The target is the ribonuclease VapC from Phyllobacteriaceae: MTAYLFDTSVLSATAPGKPPLPPNAAAWLLQQTGNLFVPAFALHELRRGIAKLDRSGATAKALTLMAWLQGITTDYSAEILPIDAAVALEAGLMEDAATAAGSHPGLADILIAATAKANSLTLLTGNLRHFQPLGVPCLNPLTL

The starting design is a 63-residue minibinder: MTAEELAERFKRENKLDFEVLKARRFVSAGGEPRLAVLARDGKSLRIYTFRILGDDKGRQPAL

Computed backbone of the complex, before any changes:
Amino acid sequence: MTAYLFDTSVLSATAPGKPPLPPNAAAWLLQQTGNLFVPAFALHELRRGIAKLDRSGATAKALTLMAWLQGITTDYSAEILPIDAAVALEAGLMEDAATAAGSHPGLADILIAATAKANSLTLLTGNLRHFQPLGVPCLNPLTL
Amino acid sequence: MTAEELAERFKRENKLDFEVLKARRFVSAGGEPRLAVLARDGKSLRIYTFRILGDDKGRQPAL
């Protein structure tokens, strides 16, 4: 049974107030329940986005999204994967390989890809081009 | 009890008004039994999850 890691783009697509999930994506995600994991750095990115919405005056939207994010952190803590030593070491290797190849991927992408690789997970992302060069299996469930 | 019948029960017990399309029992990474529900909630397709609290009782997390 394959297990999967959300990147921030796919996880945020499931948030309240977002367009409906495509029916094939929704059905597929249902079948993967129990094998879906969240990288800790996605929480950082989501919290930063919510803080920006609040500061910009979109306060009701920010409150709704904060409640959604709190629910993830309190009720799905076992599915949230930390940036531990193994992830950090993998991330260092990935960043050096990218520099040697003449690219400069963002640290967020590196940390999320390293979380997937260190935990033997397939990454779920809407940004396949960002992650394929980082050497982890990826798929975009939103196009199924 | 089917997963869909359990979903209707949990929906009623939590006073929720979405339409149940499919449901699936699963176990969390922490070993806790849960129920995933594919629902139509207005125009949106959503997946809601519930904790299964013994004897098929359920409580929705804060999502």

The binder lays its strands and loops across a largely helical site. One part of this target surface is nonpolar, formed by Pro23, Ala26, Ala27, Leu29 and Leu30, with Pro20, Leu21, Thr33 and Gly34 in adjoining loops. Another presents Tyr76 and the acidic Asp75 and Glu79. All structures and changes in binding described here are computational predictions, not observations. Each trial makes replacements in the template, meaning the best binder so far, and is compared with it.

## Trial 1: P61I

Pro61, in a binder loop, rests against the target's Asp75. With P61I, the design outperforms the starting sequence in silico and becomes the template. Ile61 touches both Asp75 and Tyr76 of the target, suggesting that a branched hydrocarbon covers the surface beside the aromatic ring better than proline does.

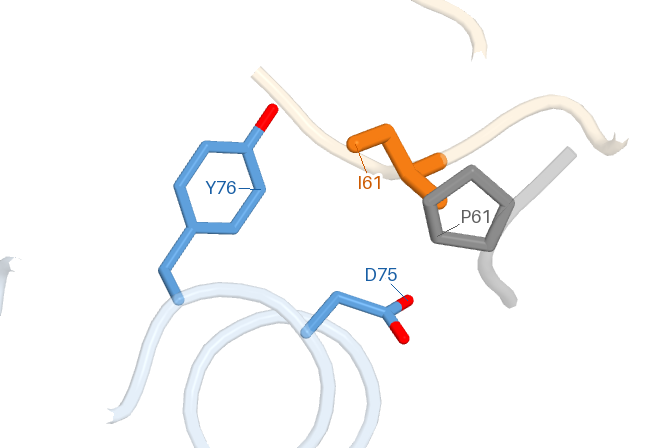
P61I beside target Asp75 and Tyr76, with the old side chain gray, the new one orange and target residues blue. The close-ups each come from a single predicted structure, whose polar contacts are dashed; a bond that most other predictions lack is treated as absent in the text.

## Trial 2: S44D and L45I

These replacements alter neighbors in the third strand, where Ser44 touches target Pro20 and Leu45 touches target Pro23. The pair outperforms the template by a wide margin in silico, and both are carried forward. Each new residue keeps the same partner, so the contacts do little to explain the gain. Isoleucine's preference for strands may contribute.

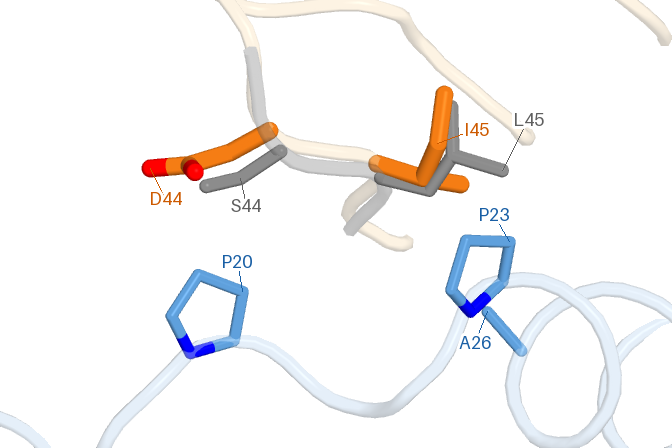
S44D and L45I with target Pro20, Pro23 and Ala26.

## Trial 3: R24L and R34E

Arg24, in the first strand, lies against target Leu30 and Gln31 and hydrogen-bonds to Thr33, including its backbone. Arg34, in the second, bonds to the target's Asp75 backbone and forms a salt bridge with Glu79. Replacing both, the variant underperforms severely in silico, and no reliable bound arrangement emerges. Leucine cannot make arginine's hydrogen bonds, and glutamate would face an acidic surface; either could be responsible.

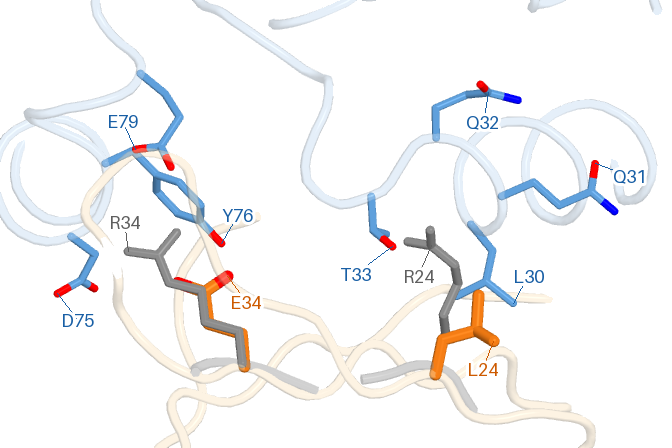
R24L and R34E with target residues including Leu30, Thr33, Asp75 and Glu79.

## Trial 4: A36L and R51K

Ala36, in the second strand, touches target Thr33, while Arg51, in the third, pairs with target Asp75. In silico, the variant greatly underperforms the template. Lys51 preserves the salt bridge and Leu36 adds contact with target Leu30, but the binder's Arg24 loses its bond to the Thr33 backbone. Crowding by the larger residue at 36 is a plausible cause.

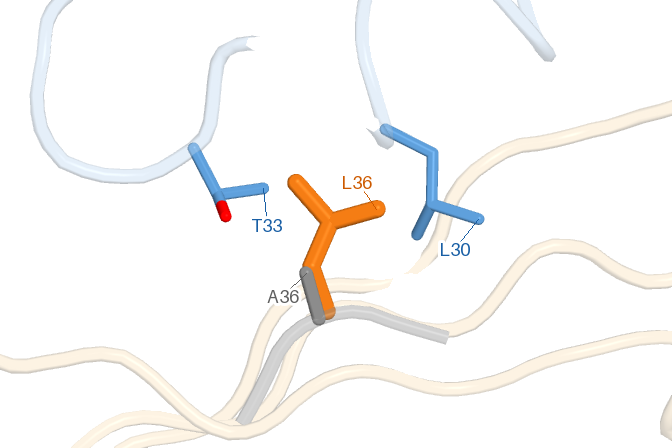
A36L with target Leu30 and Thr33.

## Trial 5: D44S

D44S restores the original serine where Asp44 meets target Pro20. The design performs on a par with the template in silico, and Asp44 stays. Serine makes the same contact, which points to L45I as the source of the gain in trial 2.

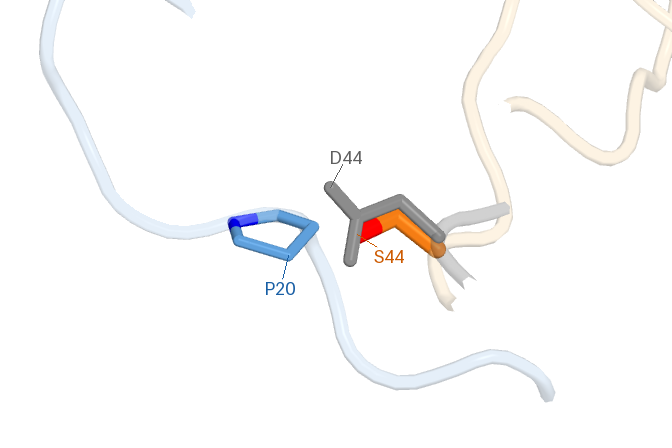
D44S with target Pro20.

## Trial 6: F26T and T49M

Phe26, in the first strand, covers the target loop at Thr33 and Gly34; Thr49, in the third, only grazes target Tyr76. The replacements leave performance in silico essentially unchanged and are not kept. Thr26 hydrogen-bonds to the backbone of both loop residues, perhaps compensating for the lost ring, while Met49 remains marginal to the interface.

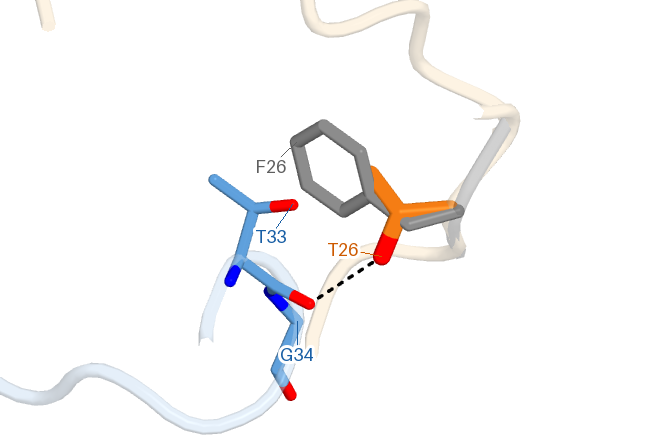
F26T with target Thr33 and Gly34.

## Trial 7: K22I and A36F

Lys22, in the first strand, leans on target Leu30, and Ala36 on target Thr33. Here the variant underperforms in silico. Ile22 retains its partner and Phe36 reaches target Leu29 and Leu30, yet the binder's Arg24 again loses its bond to the Thr33 backbone. Bulk at 36 may cost more than it adds, although K22I could contribute.

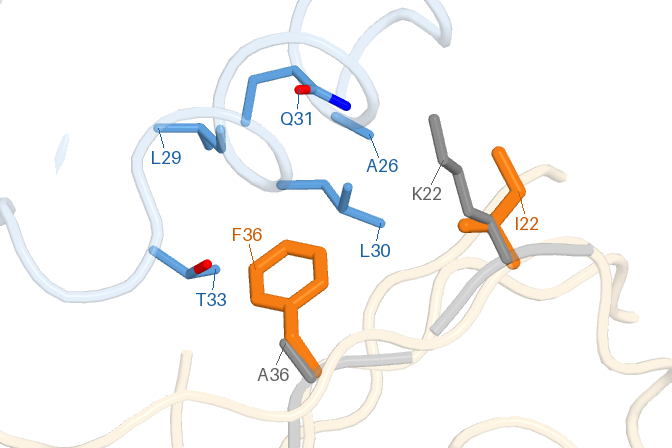
K22I and A36F with target Ala26, Leu29, Leu30, Gln31 and Thr33.

## Trial 8: F26M

Methionine replaces the Phe26 ring that spans target Thr33 and Gly34. The result underperforms markedly in silico. Met26 touches only Thr33, and the salt bridge from binder Arg51 to target Asp75 disappears. A flexible chain apparently offers neither the ring's flat cover nor threonine's hydrogen bonds.

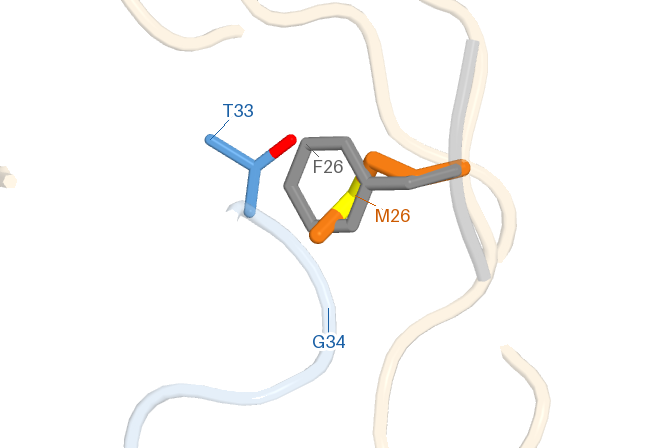
F26M with target Thr33 and Gly34.

## Trial 9: E13R and D44S

Glu13, in the binder's helix, has no persistent target contact, and Asp44 touches target Pro20. The variant roughly matches the template in silico and is set aside. Arg13 also stays clear of the target and Ser44 keeps its contact, so neither charge seems important.

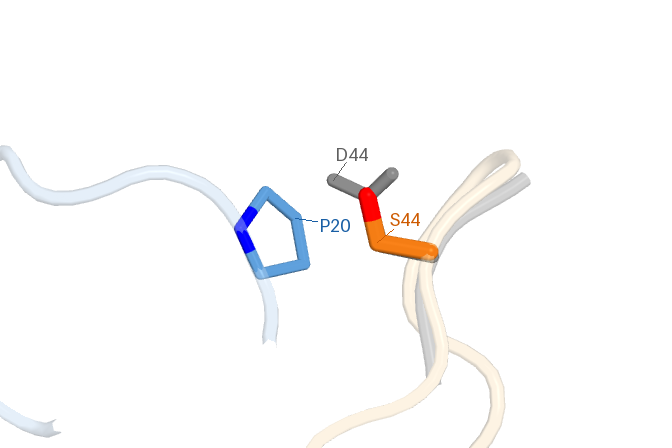
D44S beside target Pro20.

## Trial 10: K22H and I47V

Lys22 contacts target Leu30, while Ile47, in the third strand, sits among target Ala26, Leu29 and Leu30. Together the replacements underperform in silico. His22 merely brushes the target, and the shorter Val47 reaches only Ala26. Poorer coverage of the target's leucines is the likely reason, with the share of each replacement unresolved.

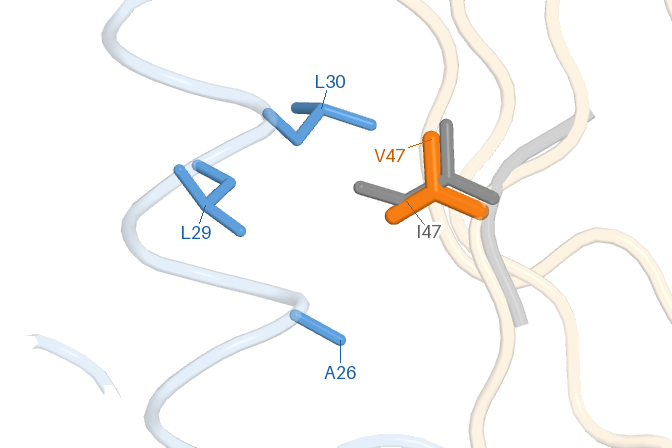
I47V with target Ala26, Leu29 and Leu30.

## Trial 11: D55E

Asp55 occupies a binder loop without any lasting target contact. Lengthening it to glutamate makes no appreciable difference in silico, and the template stands. Glu55 keeps the charge and is likewise away from the interface.

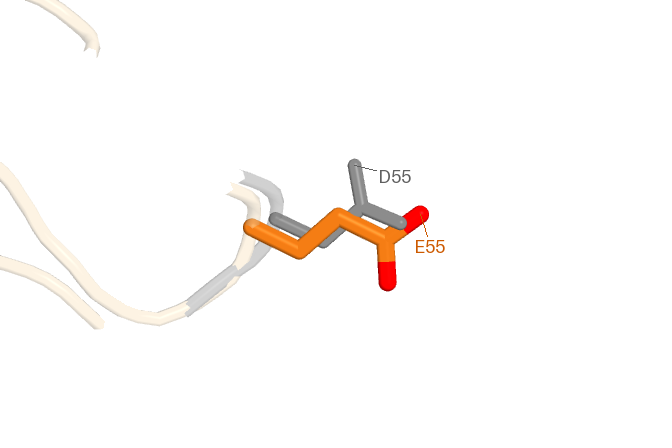
D55E, with no target residue near enough to be drawn.

## Trial 12: A36N

A36N alone places a polar amide where Ala36 touches target Thr33. In silico, it underperforms by a large margin. Asn36 touches target Leu30 and forms its own hydrogen bond to Thr33, while the binder's Arg24 loses its bonds to that residue. Leucine, phenylalanine and asparagine all disturb Arg24, which suggests that position 36 must stay small to leave it room.

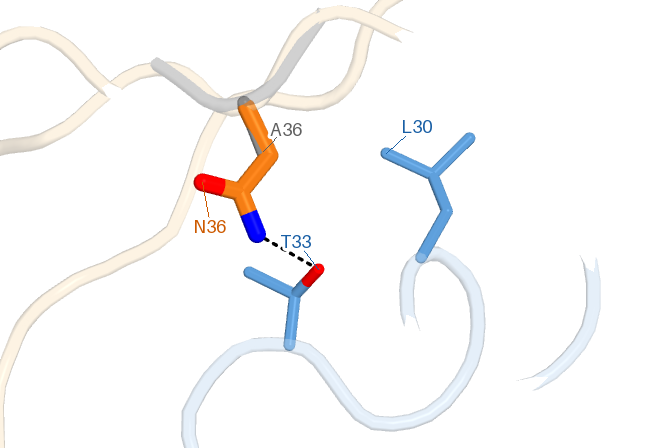
A36N with target Leu30 and Thr33.

## Trial 13: R51K and L63M

Arg51 forms a salt bridge with target Asp75, and the terminal Leu63 touches target Leu11, Thr14 and Tyr76. This combination outperforms the template in silico and takes its place. Lys51 keeps the bridge and also lies against Asp75, while Met63 settles between target Thr14 and Leu21. A closer fit at either position may outweigh the loss of binder Arg34's bridge to target Glu79. The presence of R51K here also casts suspicion on A36L in trial 4.

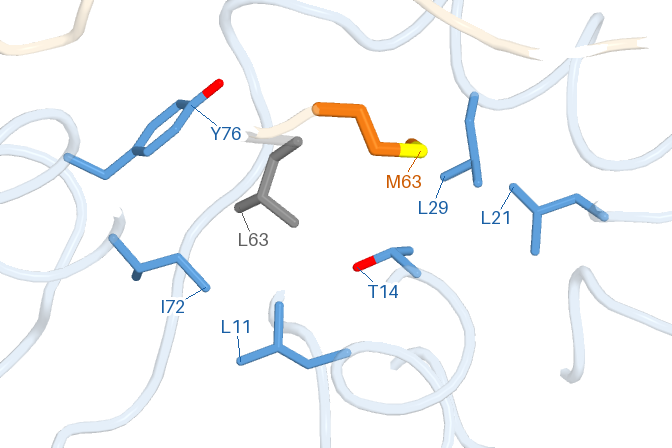
L63M with target residues including Leu11, Thr14, Leu21 and Tyr76.

## Trial 14: R24Y and L38M

Arg24 hydrogen-bonds to target Thr33, and Leu38, in the second strand, covers target Ala26, Ala27 and Leu30. The variant underperforms heavily in silico. Tyr24 retains only the Leu30 contact, and Met38 gives up Ala26. The missing bonds to Thr33 are a likely cause, though both replacements remove contacts.

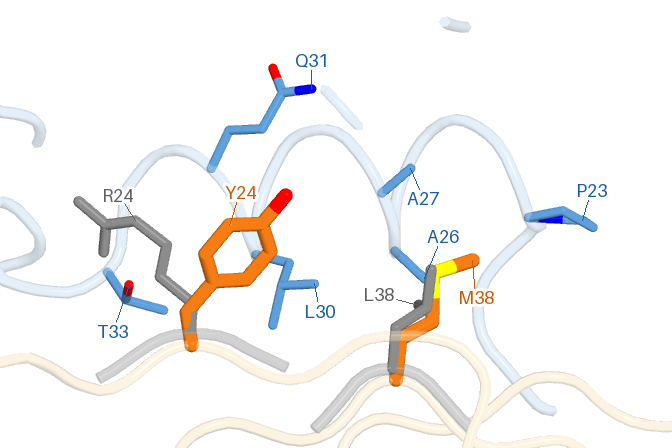
R24Y and L38M with target residues including Ala26, Ala27, Leu30 and Thr33.

## Trial 15: K22W and R59H

Lys22 rests on target Leu30, and Arg59, in the fourth strand, makes a salt bridge with target Asp75. With both replaced, the design underperforms in silico. Trp22 extends to target Gln31, which binder Arg24 no longer touches, and the shorter, mostly neutral His59 has no stable partner. Either the displacement or the lost charge pair could explain this.

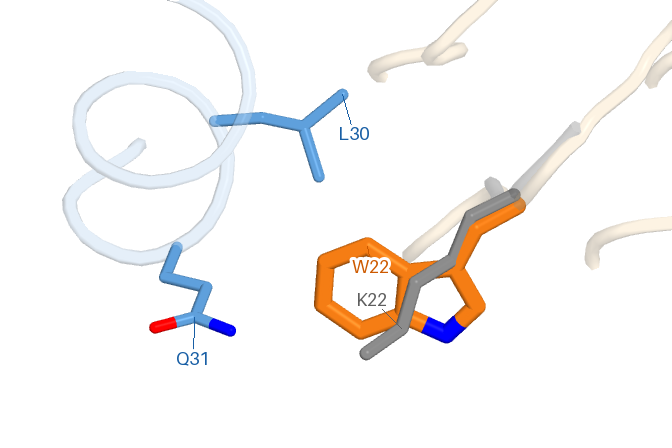
K22W with target Leu30 and Gln31.

## Trial 16: I45D and A62K

Ile45 sits against target Pro23, while Ala62, in the terminal loop, hydrogen-bonds through its backbone to target Tyr76. The pair underperforms substantially in silico. Lys62 preserves that bond, but Asp45 only skims the target, and binder Met63 leaves target Thr14 and Leu21. A carboxylate probably suits the proline surface poorly, though A62K may also unsettle the tail.

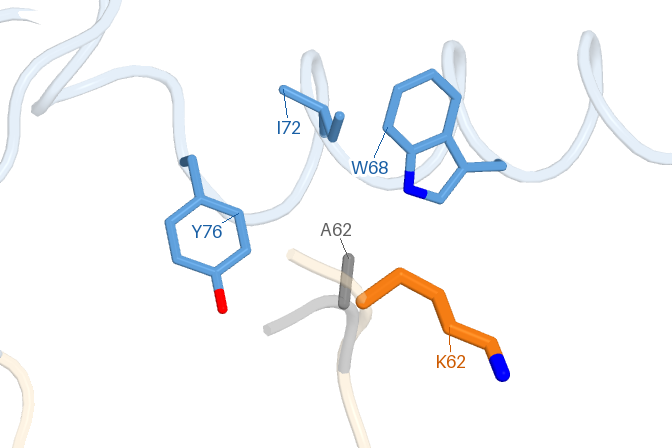
A62K with target Trp68, Ile72 and Tyr76.

## Trial 17: R24L

R24L now appears alone, replacing the arginine that touches target Leu30 and Gln31 and bonds to Thr33. It greatly underperforms the template in silico. Leu24 keeps only the Leu30 contact, supporting the inference that nonpolar contact cannot substitute for the hydrogen bonds to the target loop.

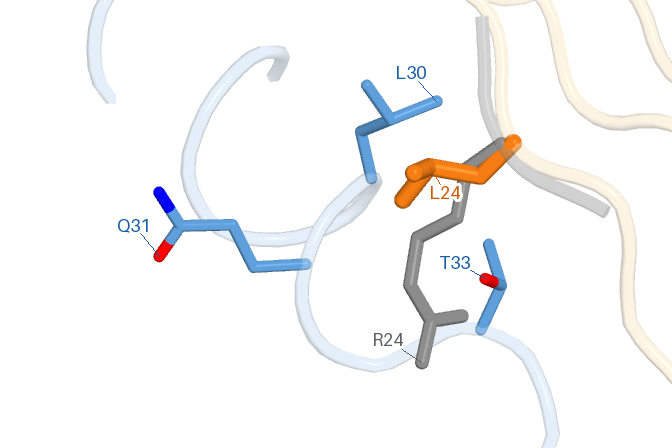
R24L with target Leu30, Gln31 and Thr33.

## Trial 18: I47L and K51Q

Ile47 contacts target Ala26, Leu29 and Leu30, and Lys51 pairs with target Asp75. In silico, this variant underperforms. Leu47 holds the leucines but loses Ala26, and the neutral Gln51 makes no consistent contact. Altered branching and the missing charge may both weaken predicted binding.

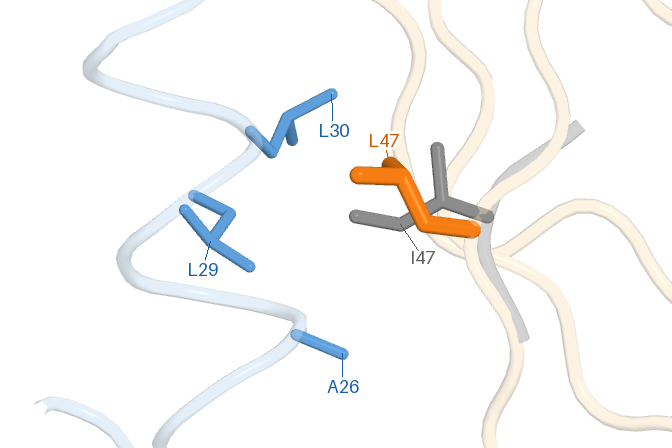
I47L with target Ala26, Leu29 and Leu30.

## Trial 19: F26W and K51E

These replacements enlarge the Phe26 ring over target Thr33 and Gly34 and reverse the charge of Lys51, the partner of target Asp75. The design underperforms sharply in silico. Trp26 keeps the loop contacts, but binder Ala29 no longer rests against target Phe37 and Glu79, and Glu51 disengages. Repulsion from Asp75 and crowding by tryptophan are both plausible.

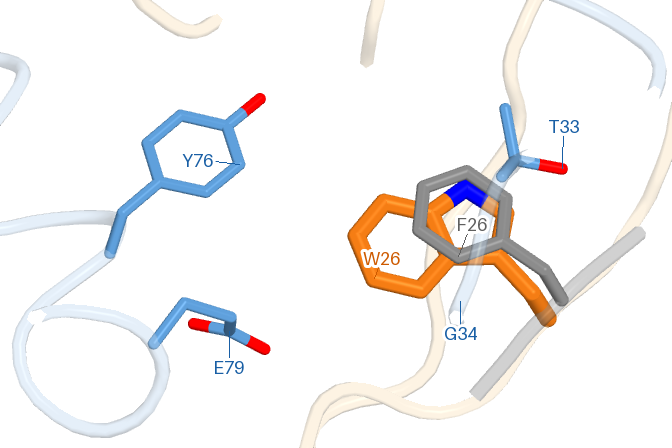
F26W with target Thr33, Gly34, Tyr76 and Glu79.

## The resulting design

The best design comes from trial 13 and carries S44D, L45I, R51K, P61I and L63M. It far outperforms the starting design in silico, and its interface is predicted with confidence.

Its sequence is: MTAEELAERFKRENKLDFEVLKARRFVSAGGEPRLAVLARDGKDIRIYTFKILGDDKGRQIAM

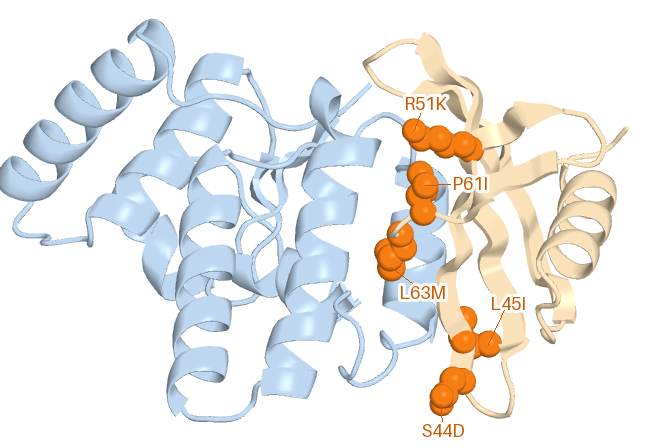
The final complex, with the target pale blue, the binder pale orange and side chains that differ from the start as orange spheres.

## What the target wants from a binder

At the target's Thr33 and Gly34 loop, the predictions favor Arg24 as a hydrogen-bond donor, with a small Ala36 leaving it room. Phenylalanine suits binder position 26, and threonine appears tolerable, at least alongside T49M.

Over the target's nonpolar stretch from Pro23 to Leu30, they favor branched hydrocarbons at Leu38, Ile45 and Ile47, flanked by Lys22. Around target Asp75, they favor positive charge from Arg34, Lys51 and Arg59. Ile61 covers target Tyr76, and Met63 reaches target Thr14 and Leu21. Apart from positions 45 and 61, these preferences rest on paired replacements and are less certain. Binder positions 13, 44 and 55 seem permissive.

The predictions argue against replacing Arg24, enlarging Ala36 or putting methionine at 26. More tentatively, they disfavor acidic side chains facing the target's Pro23, Asp75 or Glu79.